Side-chain swaps in a minibinder against a Chloroflexota NTF2 family protein

The target was a nuclear transport factor 2 family protein from a Chloroflexota bacterium, possibly a single domain of it.

Target sequence: MTPPEQVLNFFASGSTDPDAKEKLAPMNWYGNDAMWVILPPGGEMVGRLFDKIPPYRMRYGTVFWQARRLDGAAIATPQPMGPADVGFQAGGPGFSERGCWEVTYTLDGQDPLRFVLKVR

The site was made mostly of loops, with some helix and strand, and mixed hydrophobic side chains with exposed backbone. The binder was a helical miniprotein of 89 residues.

Starting binder: SLEKILEEVMRAESPEEMVERFKDKLSKKEIEELLEYMKEKFKHLGVEKYIDKALDEIRNGNLSIEEAIKALYKVVNSVYKFRAIKEWS

This is the structural model for those sequences.
Amino acid sequence: MTPPEQVLNFFASGSTDPDAKEKLAPMNWYGNDAMWVILPPGGEMVGRLFDKIPPYRMRYGTVFWQARRLDGAAIATPQPMGPADVGFQAGGPGFSERGCWEVTYTLDGQDPLRFVLKVR
Amino acid sequence: SLEKILEEVMRAESPEEMVERFKDKLSKKEIEELLEYMKEKFKHLGVEKYIDKALDEIRNGNLSIEEAIKALYKVVNSVYKFRAIKEWS
């Protein structure tokens, strides 16, 4: 998907590379009118110290999340992020175990953004 | 154990949560020690300038513990941002 220019500008900020936005554009962006994320290539990530998928919020509000394991029984308990204004917030589920996880973000209970990650 | 503290810090989901969790657990000196540890741990991400800014604010800015923790949270934000850029491109 193609994110809004403001999202690309945020992620390019702080870079000394004049081509930063051009290099960011082909990344695995996923989003809706409320929120945008970068997903790891192929939807796969290694479980590590910091393995969250933080959202960029397109408007003021509280991001709620839920994650459930599709190939097991584990569920991560929701932890609200906000309320806060437009911007990037480091948050979201920490994955307690390896597996295939479905993540759902909402902004003030609206505009669900749902994606699947394989955590290995 | 700086590694265990770092794990807890990286799990915070908002600056307010980080303040609530750590305002009675960490001193400003301990936050500085953690930031120096993070500089080495995340050197491959190019976040040194954000860490140095936070260290300068804490050392020279007469910050409350709450303000120091919020400066730490800004560094955590930068770590997640540049990790995505560097590792998922």

All structures and binding changes here were computed, not measured. Each step was compared with the baseline, the best design up to that point.

Step 1. Under I85R, predicted binding was worse. The binder's Ile85, in helix 5, had rested against target Phe11 and Leu24. Arginine kept Leu24, reached Ser15 and hydrogen-bonded to the backbone of Phe11 and Ser13, but binder Lys49 lost its bond to target Gly14. The new polar contacts apparently did not repay the loss of a branched hydrophobe beside Phe11. Ile85 stayed.

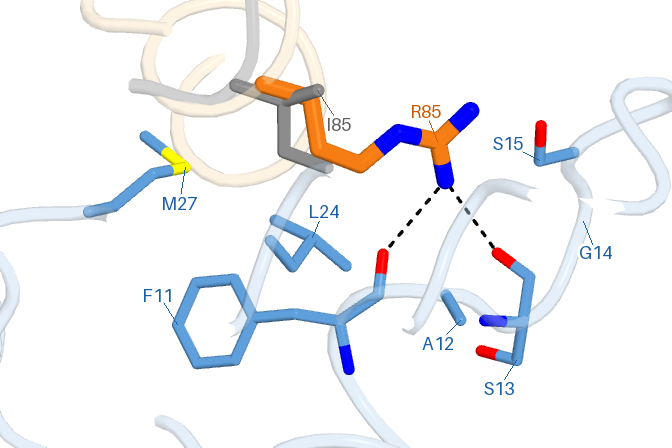
I85R near target Phe11, Ser15 and Leu24, with the old side chain gray, the new one orange and target residues blue. Throughout, dashed lines are the polar contacts of just the one model drawn; the discussion ignores those that don't recur across predictions.

Step 2. The binder was altered by E13H+R83V+E87P, and its modelled grip loosened sharply. In the loop after helix 1, His13 gave up glutamate's hydrogen bond to target Trp65 and made one to the Gly92 backbone. Val83 still touched target Phe50 but could not bond to its backbone as arginine had. Position 87 had no lasting target contact either way, though proline could have distorted helix 5. The causes could not be separated, and the set was dropped.

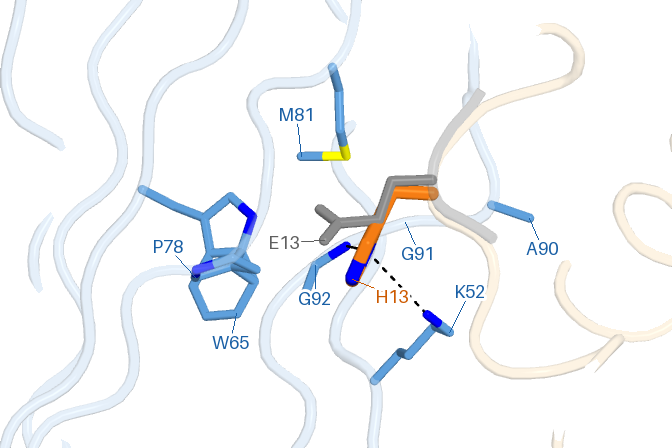
E13H among target Trp65, Pro78 and Gly92.

Step 3. The predicted effect of Y80V on binding was negative. The binder's Tyr80, in helix 5, had spanned target Phe50, Lys52, Pro54, Phe88 and Ala90. Valine no longer reached Phe50 or Lys52, and binder Arg11 and Val79 also lost contacts with that loop. A broad ring seemed necessary to fill this space, and Tyr80 stayed.

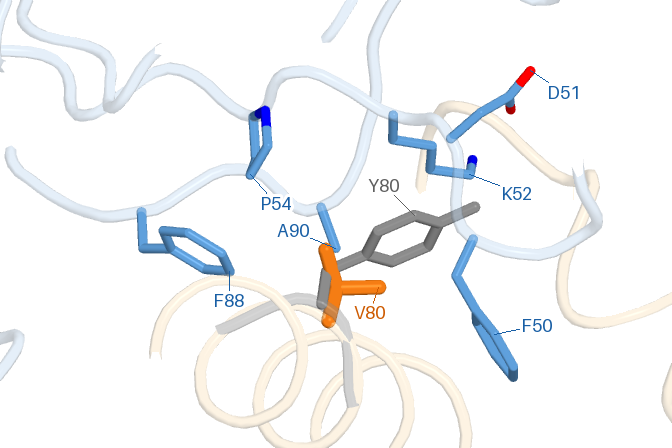
Y80V between target Phe50, Pro54 and Phe88.

Step 4. My read on E13N from the model was a probable gain in affinity. The binder's Glu13 had hydrogen-bonded to target Trp65 and lain against Gln79. Asparagine gave those up but still touched Trp65 and kept the main-chain bond to Gln89. It added hydrogen bonds to target Lys52 and the Gly92 backbone, plus contact with Gly91. A short amide, able to donate and accept hydrogen bonds, plausibly suited this glycine-rich loop. E13N entered the baseline.

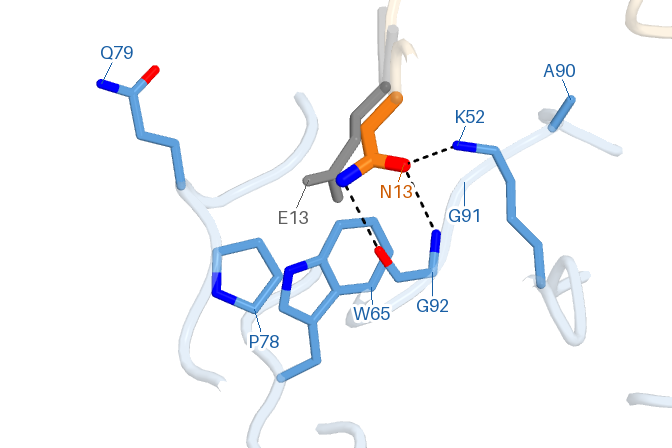
E13N beside target Lys52, Trp65, Gly91 and Gly92.

Step 5. Next to the baseline, the K81R variant was predicted to bind about equally well. The binder's Lys81, in helix 5, lay along target Phe10, Phe11 and Phe88 and hydrogen-bonded to Ser13 and the Phe10 backbone. Arginine preserved all this and added a bond to the Phe11 backbone, while binder Asn13 slipped off target Trp65. Either long, positive side chain appeared to serve, and lysine was retained.

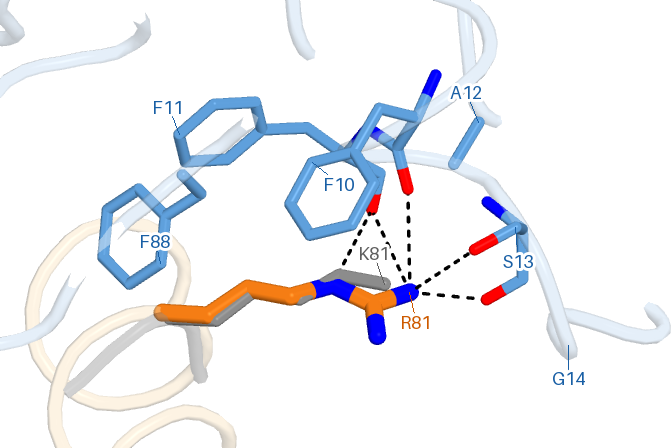
K81R with target Phe10, Phe11, Ser13 and Phe88.

Step 6. Under V79A, computed binding was better. Both valine and alanine touched target Phe50 from helix 5, so the differences lay elsewhere. Binder Tyr80 gained hydrogen bonds to target Asp51 and binder Lys41 met target Leu49, while binder Met10 and Ala12 lost main-chain bonds to target Lys52. The smaller side chain may have let this target loop settle more comfortably. V79A was carried forward.

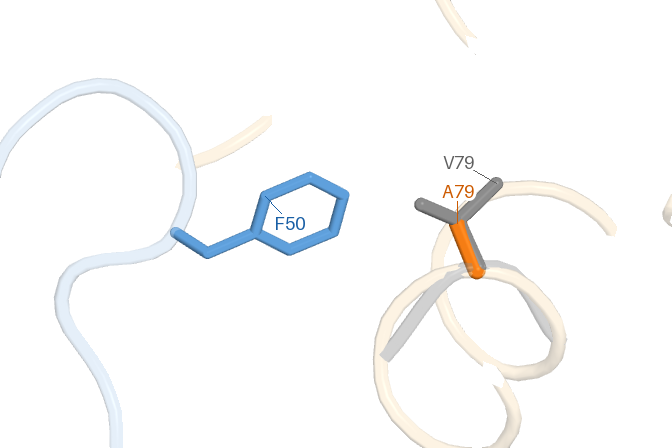
V79A next to target Phe50.

Step 7. With K49L+A79D+F82H, the binder's predicted grip was far looser. The model could not place the variant reliably, so its contacts were unknown. Leucine could not have supplied the hydrogen bond from binder Lys49, in helix 4, to the target Gly14 backbone. Asp79 would have put a charge against target Phe50, whereas binder Phe82 had only grazed target Ser13. No single swap could be blamed, and none was kept.

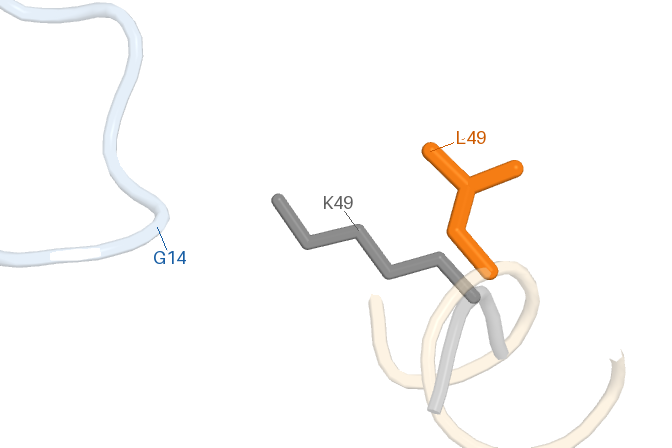
K49L near target Gly14, with the variant laid onto the earlier design's pose.

Step 8. The computed effect of L45I+K81E+F82E was strongly negative. Ile45, in helix 3, touched target Phe50 as leucine had, and position 82 remained peripheral. Glu81 still met target Phe11 and Phe88 but lost Phe10 and all of lysine's hydrogen bonds, and binder Ile85 left target Phe11. Glutamate cannot donate to backbone carbonyls, making it my main suspect, though it was not isolated. A new salt bridge from binder Arg11 to target Asp51 did not rescue the set, which was discarded.

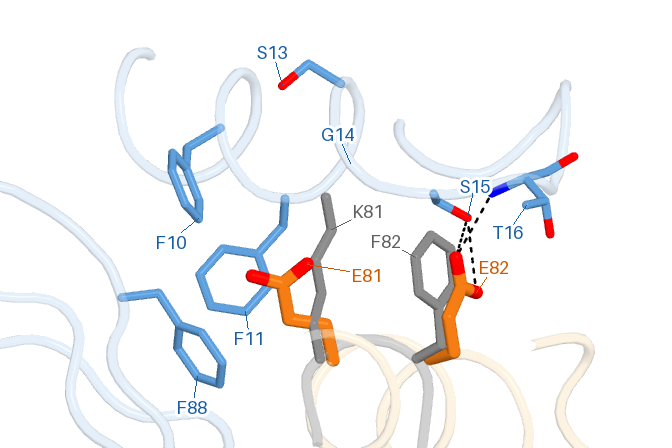
K81E+F82E beside target Phe10, Phe11, Ser13 and Gly14.

Step 9. I read the prediction for W88F as probably no real difference. Near the end of helix 5, the binder's Trp88 covered target Ile38, Leu39, Pro40, Pro41 and Ile53. Phenylalanine reached the same residues, suggesting that a smaller aromatic ring was enough for this nonpolar patch. Trp88 remained.

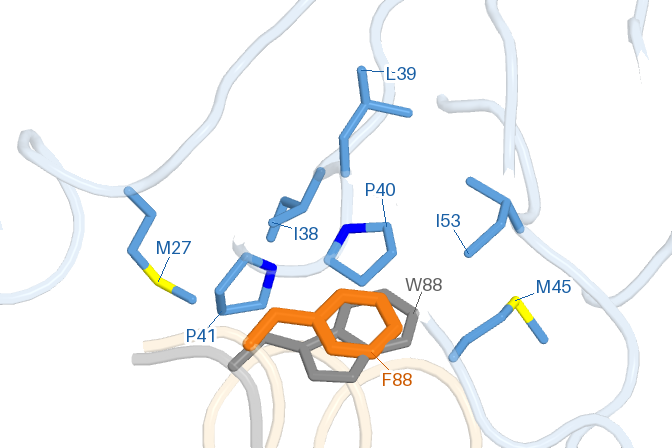
W88F against target Ile38, Pro40, Pro41 and Ile53.

Step 10. Against the baseline, N77E+A79V+W88Y was predicted to bind far worse. The binder's Asn77, in helix 5, had hydrogen-bonded to the backbone of target Phe88 and Ala90; glutamate merely touched Ala90. Val79 reversed the helpful swap of step 6, and binder Lys41 and Leu45 lost target Leu49 and Phe50, respectively. Tyr88 kept tryptophan's contacts, so the other swaps seemed likelier causes. The baseline stood.

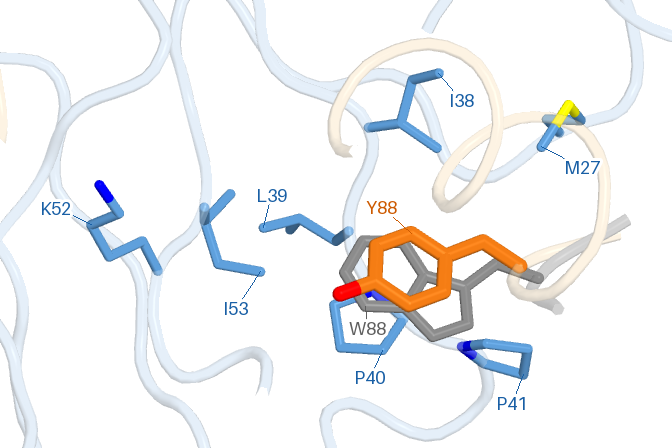
W88Y with target Ile38, Leu39, Pro40, Pro41 and Ile53.

Step 11. Under N13Q+Y80F+W88Y, modelled binding was worse. The binder's longer Gln13 hydrogen-bonded to target Trp65 in place of Lys52 and extended to Pro78. Phe80 preserved the ring contacts but, lacking a hydroxyl, lost the bonds to target Asp51. Tyr88 again covered the same patch. Weaker anchoring to target Asp51 and Lys52 was a plausible, untested explanation. None of these swaps was kept.

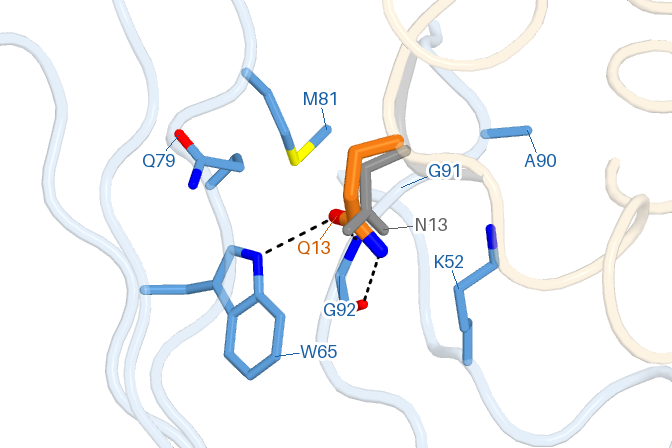
N13Q among target Lys52, Trp65, Gly91 and Gly92.

Step 12. The binder was altered by R11Q+S14G+Y73D, and its predicted grip tightened. Gln11, in helix 1, kept the main-chain bond to target Lys52. Gly14, in the binder's following loop, only brushed target Met81, Gln89 and Ala90. In helix 5, Asp73 exchanged tyrosine's contacts with target Ala90 for a hydrogen bond to Gln89. Binder Asn77 also bonded to Gln89, releasing the target Phe88 backbone, while binder Asn13 lost its main-chain bond to Gln89. This rearranged polar network may have helped, but no swap could be credited alone. All three joined the baseline.

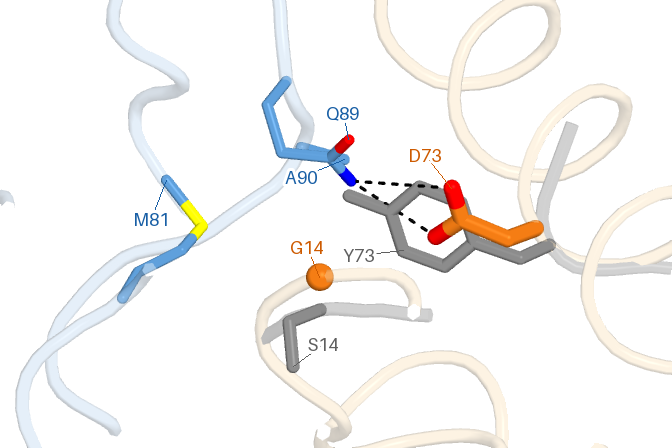
Y73D and S14G near target Met81, Gln89 and Ala90.

Step 13. The predicted effect of N77E+Y80L+F82Q was heavily negative. The binder's Glu77 lost the hydrogen bonds to target Gln89 and Ala90, and binder Asp73 also let go of Gln89. Leu80 retained only target Phe50 and Ala90, giving up Asp51, Lys52, Pro54 and Phe88. Gln82 made no persistent contact. The losses at 77 and 80 echoed steps 10 and 3, though their shares were unknown. The set was dropped.

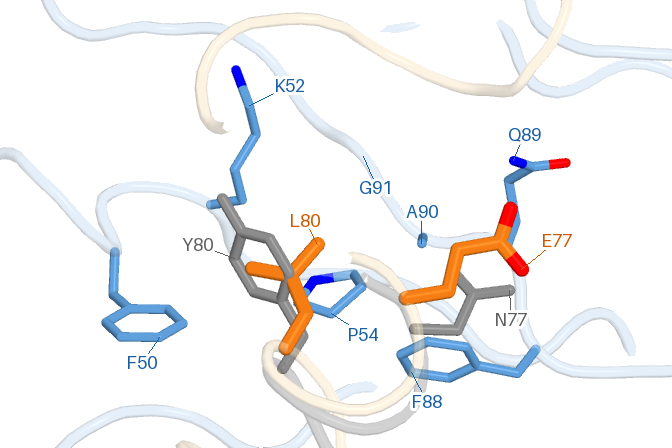
Y80L and N77E with target Phe50, Pro54, Phe88 and Gln89.

Step 14. My read on K41S was probably no real change in predicted affinity. The binder's Lys41, in helix 3, had leaned on target Leu49, which serine did not reach. That contact seemed dispensable, perhaps because binder Leu6, Met10 and Phe42 also covered Leu49. Lys41 stayed.

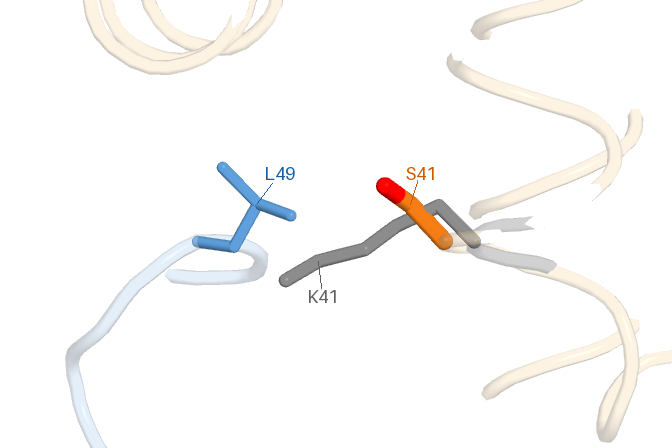
K41S near target Leu49.

Step 15. Next to the baseline, the E7D variant was expected to bind about equally well. This helix 1 residue only skimmed target Leu49, whether glutamate or aspartate. Shortening an acid at the rim changed little, and Glu7 was retained.

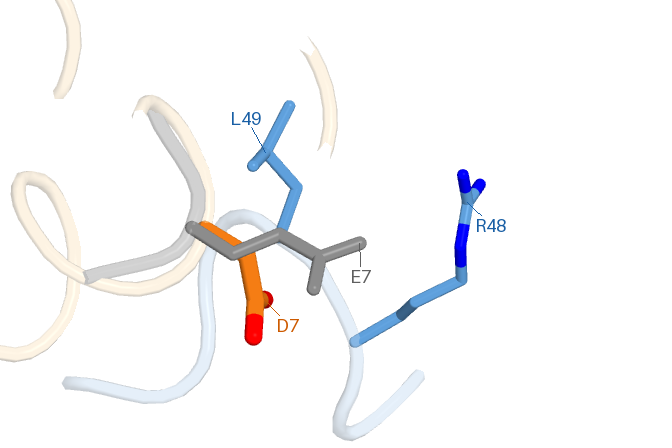
E7D beside target Arg48 and Leu49.

Step 16. Under W88F, now on the newer baseline, predicted binding was essentially unaffected. The ring again matched tryptophan's contacts with the target patch around Pro40 and Ile53. Binder Arg83 gained a bond to the target Lys52 backbone, and binder Ser89 left target Met27. The result agreed with step 9, and Trp88 stayed.

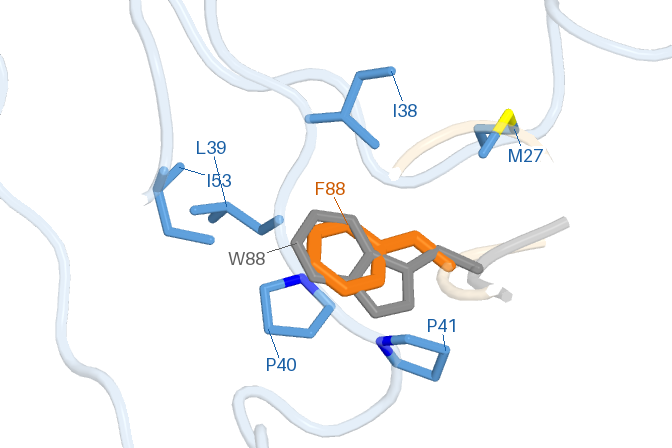
W88F with target Met27, Ile38, Pro40, Pro41 and Ile53.

Step 17. S89A left the binder's modelled grip much as it was. At the C-terminus, alanine touched target Met27 just as serine had, although binder Trp88 lost target Ile53. The hydroxyl apparently contributed little beside this nonpolar residue. The swap was not adopted.

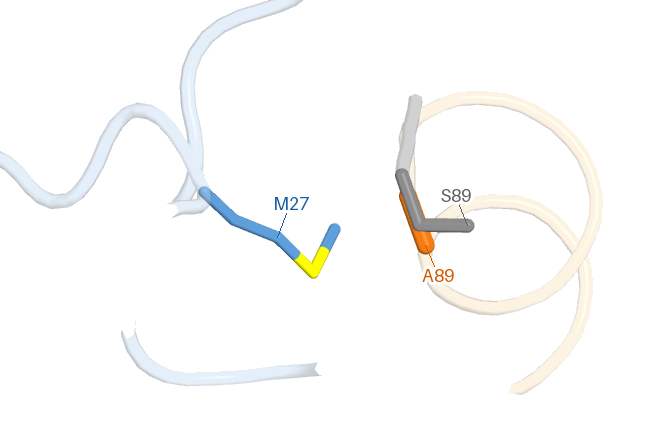
S89A next to target Met27.

Step 18. The computed effect of N77H on binding was negative. The binder's His77 lay against target Phe10, Phe88 and Ala90 and bonded to the Phe88 backbone. It lost asparagine's hydrogen bonds to target Gln89 and Ala90, and binder Asp73 lost Gln89 too. The bulkier ring probably disrupted a network that the compact amide supported. Asn77 stayed.

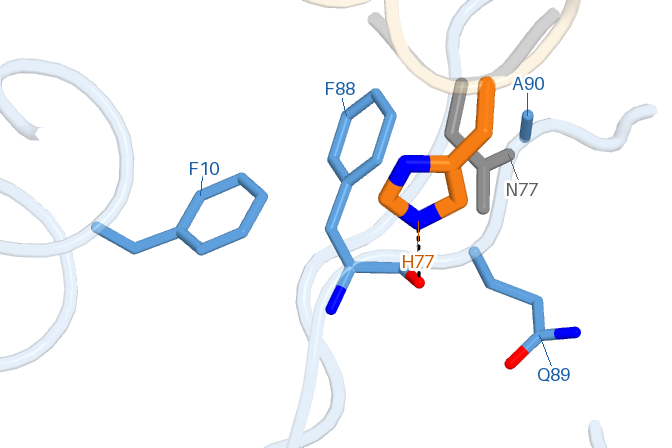
N77H among target Phe10, Phe88, Gln89 and Ala90.

The best design overall was the baseline from step 12, carrying R11Q+E13N+S14G+Y73D+V79A. It was predicted to bind far better than the starting design, with a confidently modelled interface.

Final binder: SLEKILEEVMQANGPEEMVERFKDKLSKKEIEELLEYMKEKFKHLGVEKYIDKALDEIRNGNLSIEEAIKALDKVVNSAYKFRAIKEWS

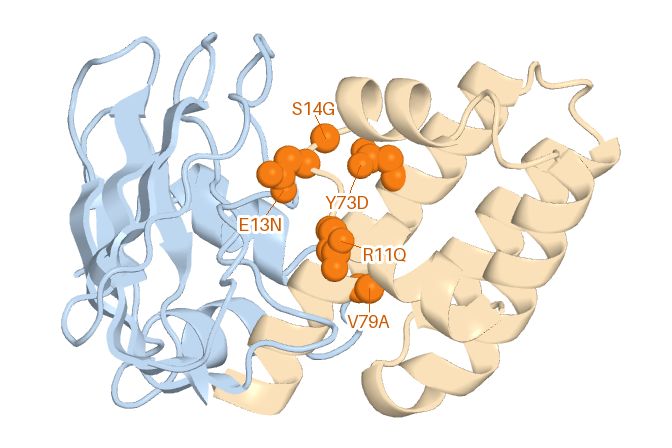
The whole final complex, with the target pale blue, the binder pale orange and side chains that differ from the start as orange spheres.

The predictions favored an interface carried mainly by binder helix 5. They preferred Tyr80 spanning target Phe50, Pro54 and Phe88 and bonding to Asp51, with a small alanine beside it at 79. Binder position 81 accepted lysine or arginine, both long hydrogen-bond donors for the target backbone around Phe10 and Ser13. Position 85 suited hydrophobic isoleucine against target Phe11 and Leu24, and position 88 took tryptophan or phenylalanine over the target's Pro40 patch. Binder Leu6, Met10, Phe42 and Leu45 supplied nonpolar cover for target Leu49 and Phe50, though their individual importance was untested.

For the polar contacts, the predictions favored short amides: binder Asn13 between target Lys52 and Gly92, and binder Asn77 at target Gln89 and Ala90. Asp73 helped only as part of a set with Gln11 and Gly14. Binder positions 7, 41 and 89 tolerated the swaps tried. The models argued against valine at 79 or 80, arginine at 85 and histidine at 77. Acids at 77, 79 or 81, proline at 87, and removal of the donors at 49 or 83 also looked risky, but appeared only in combined swaps.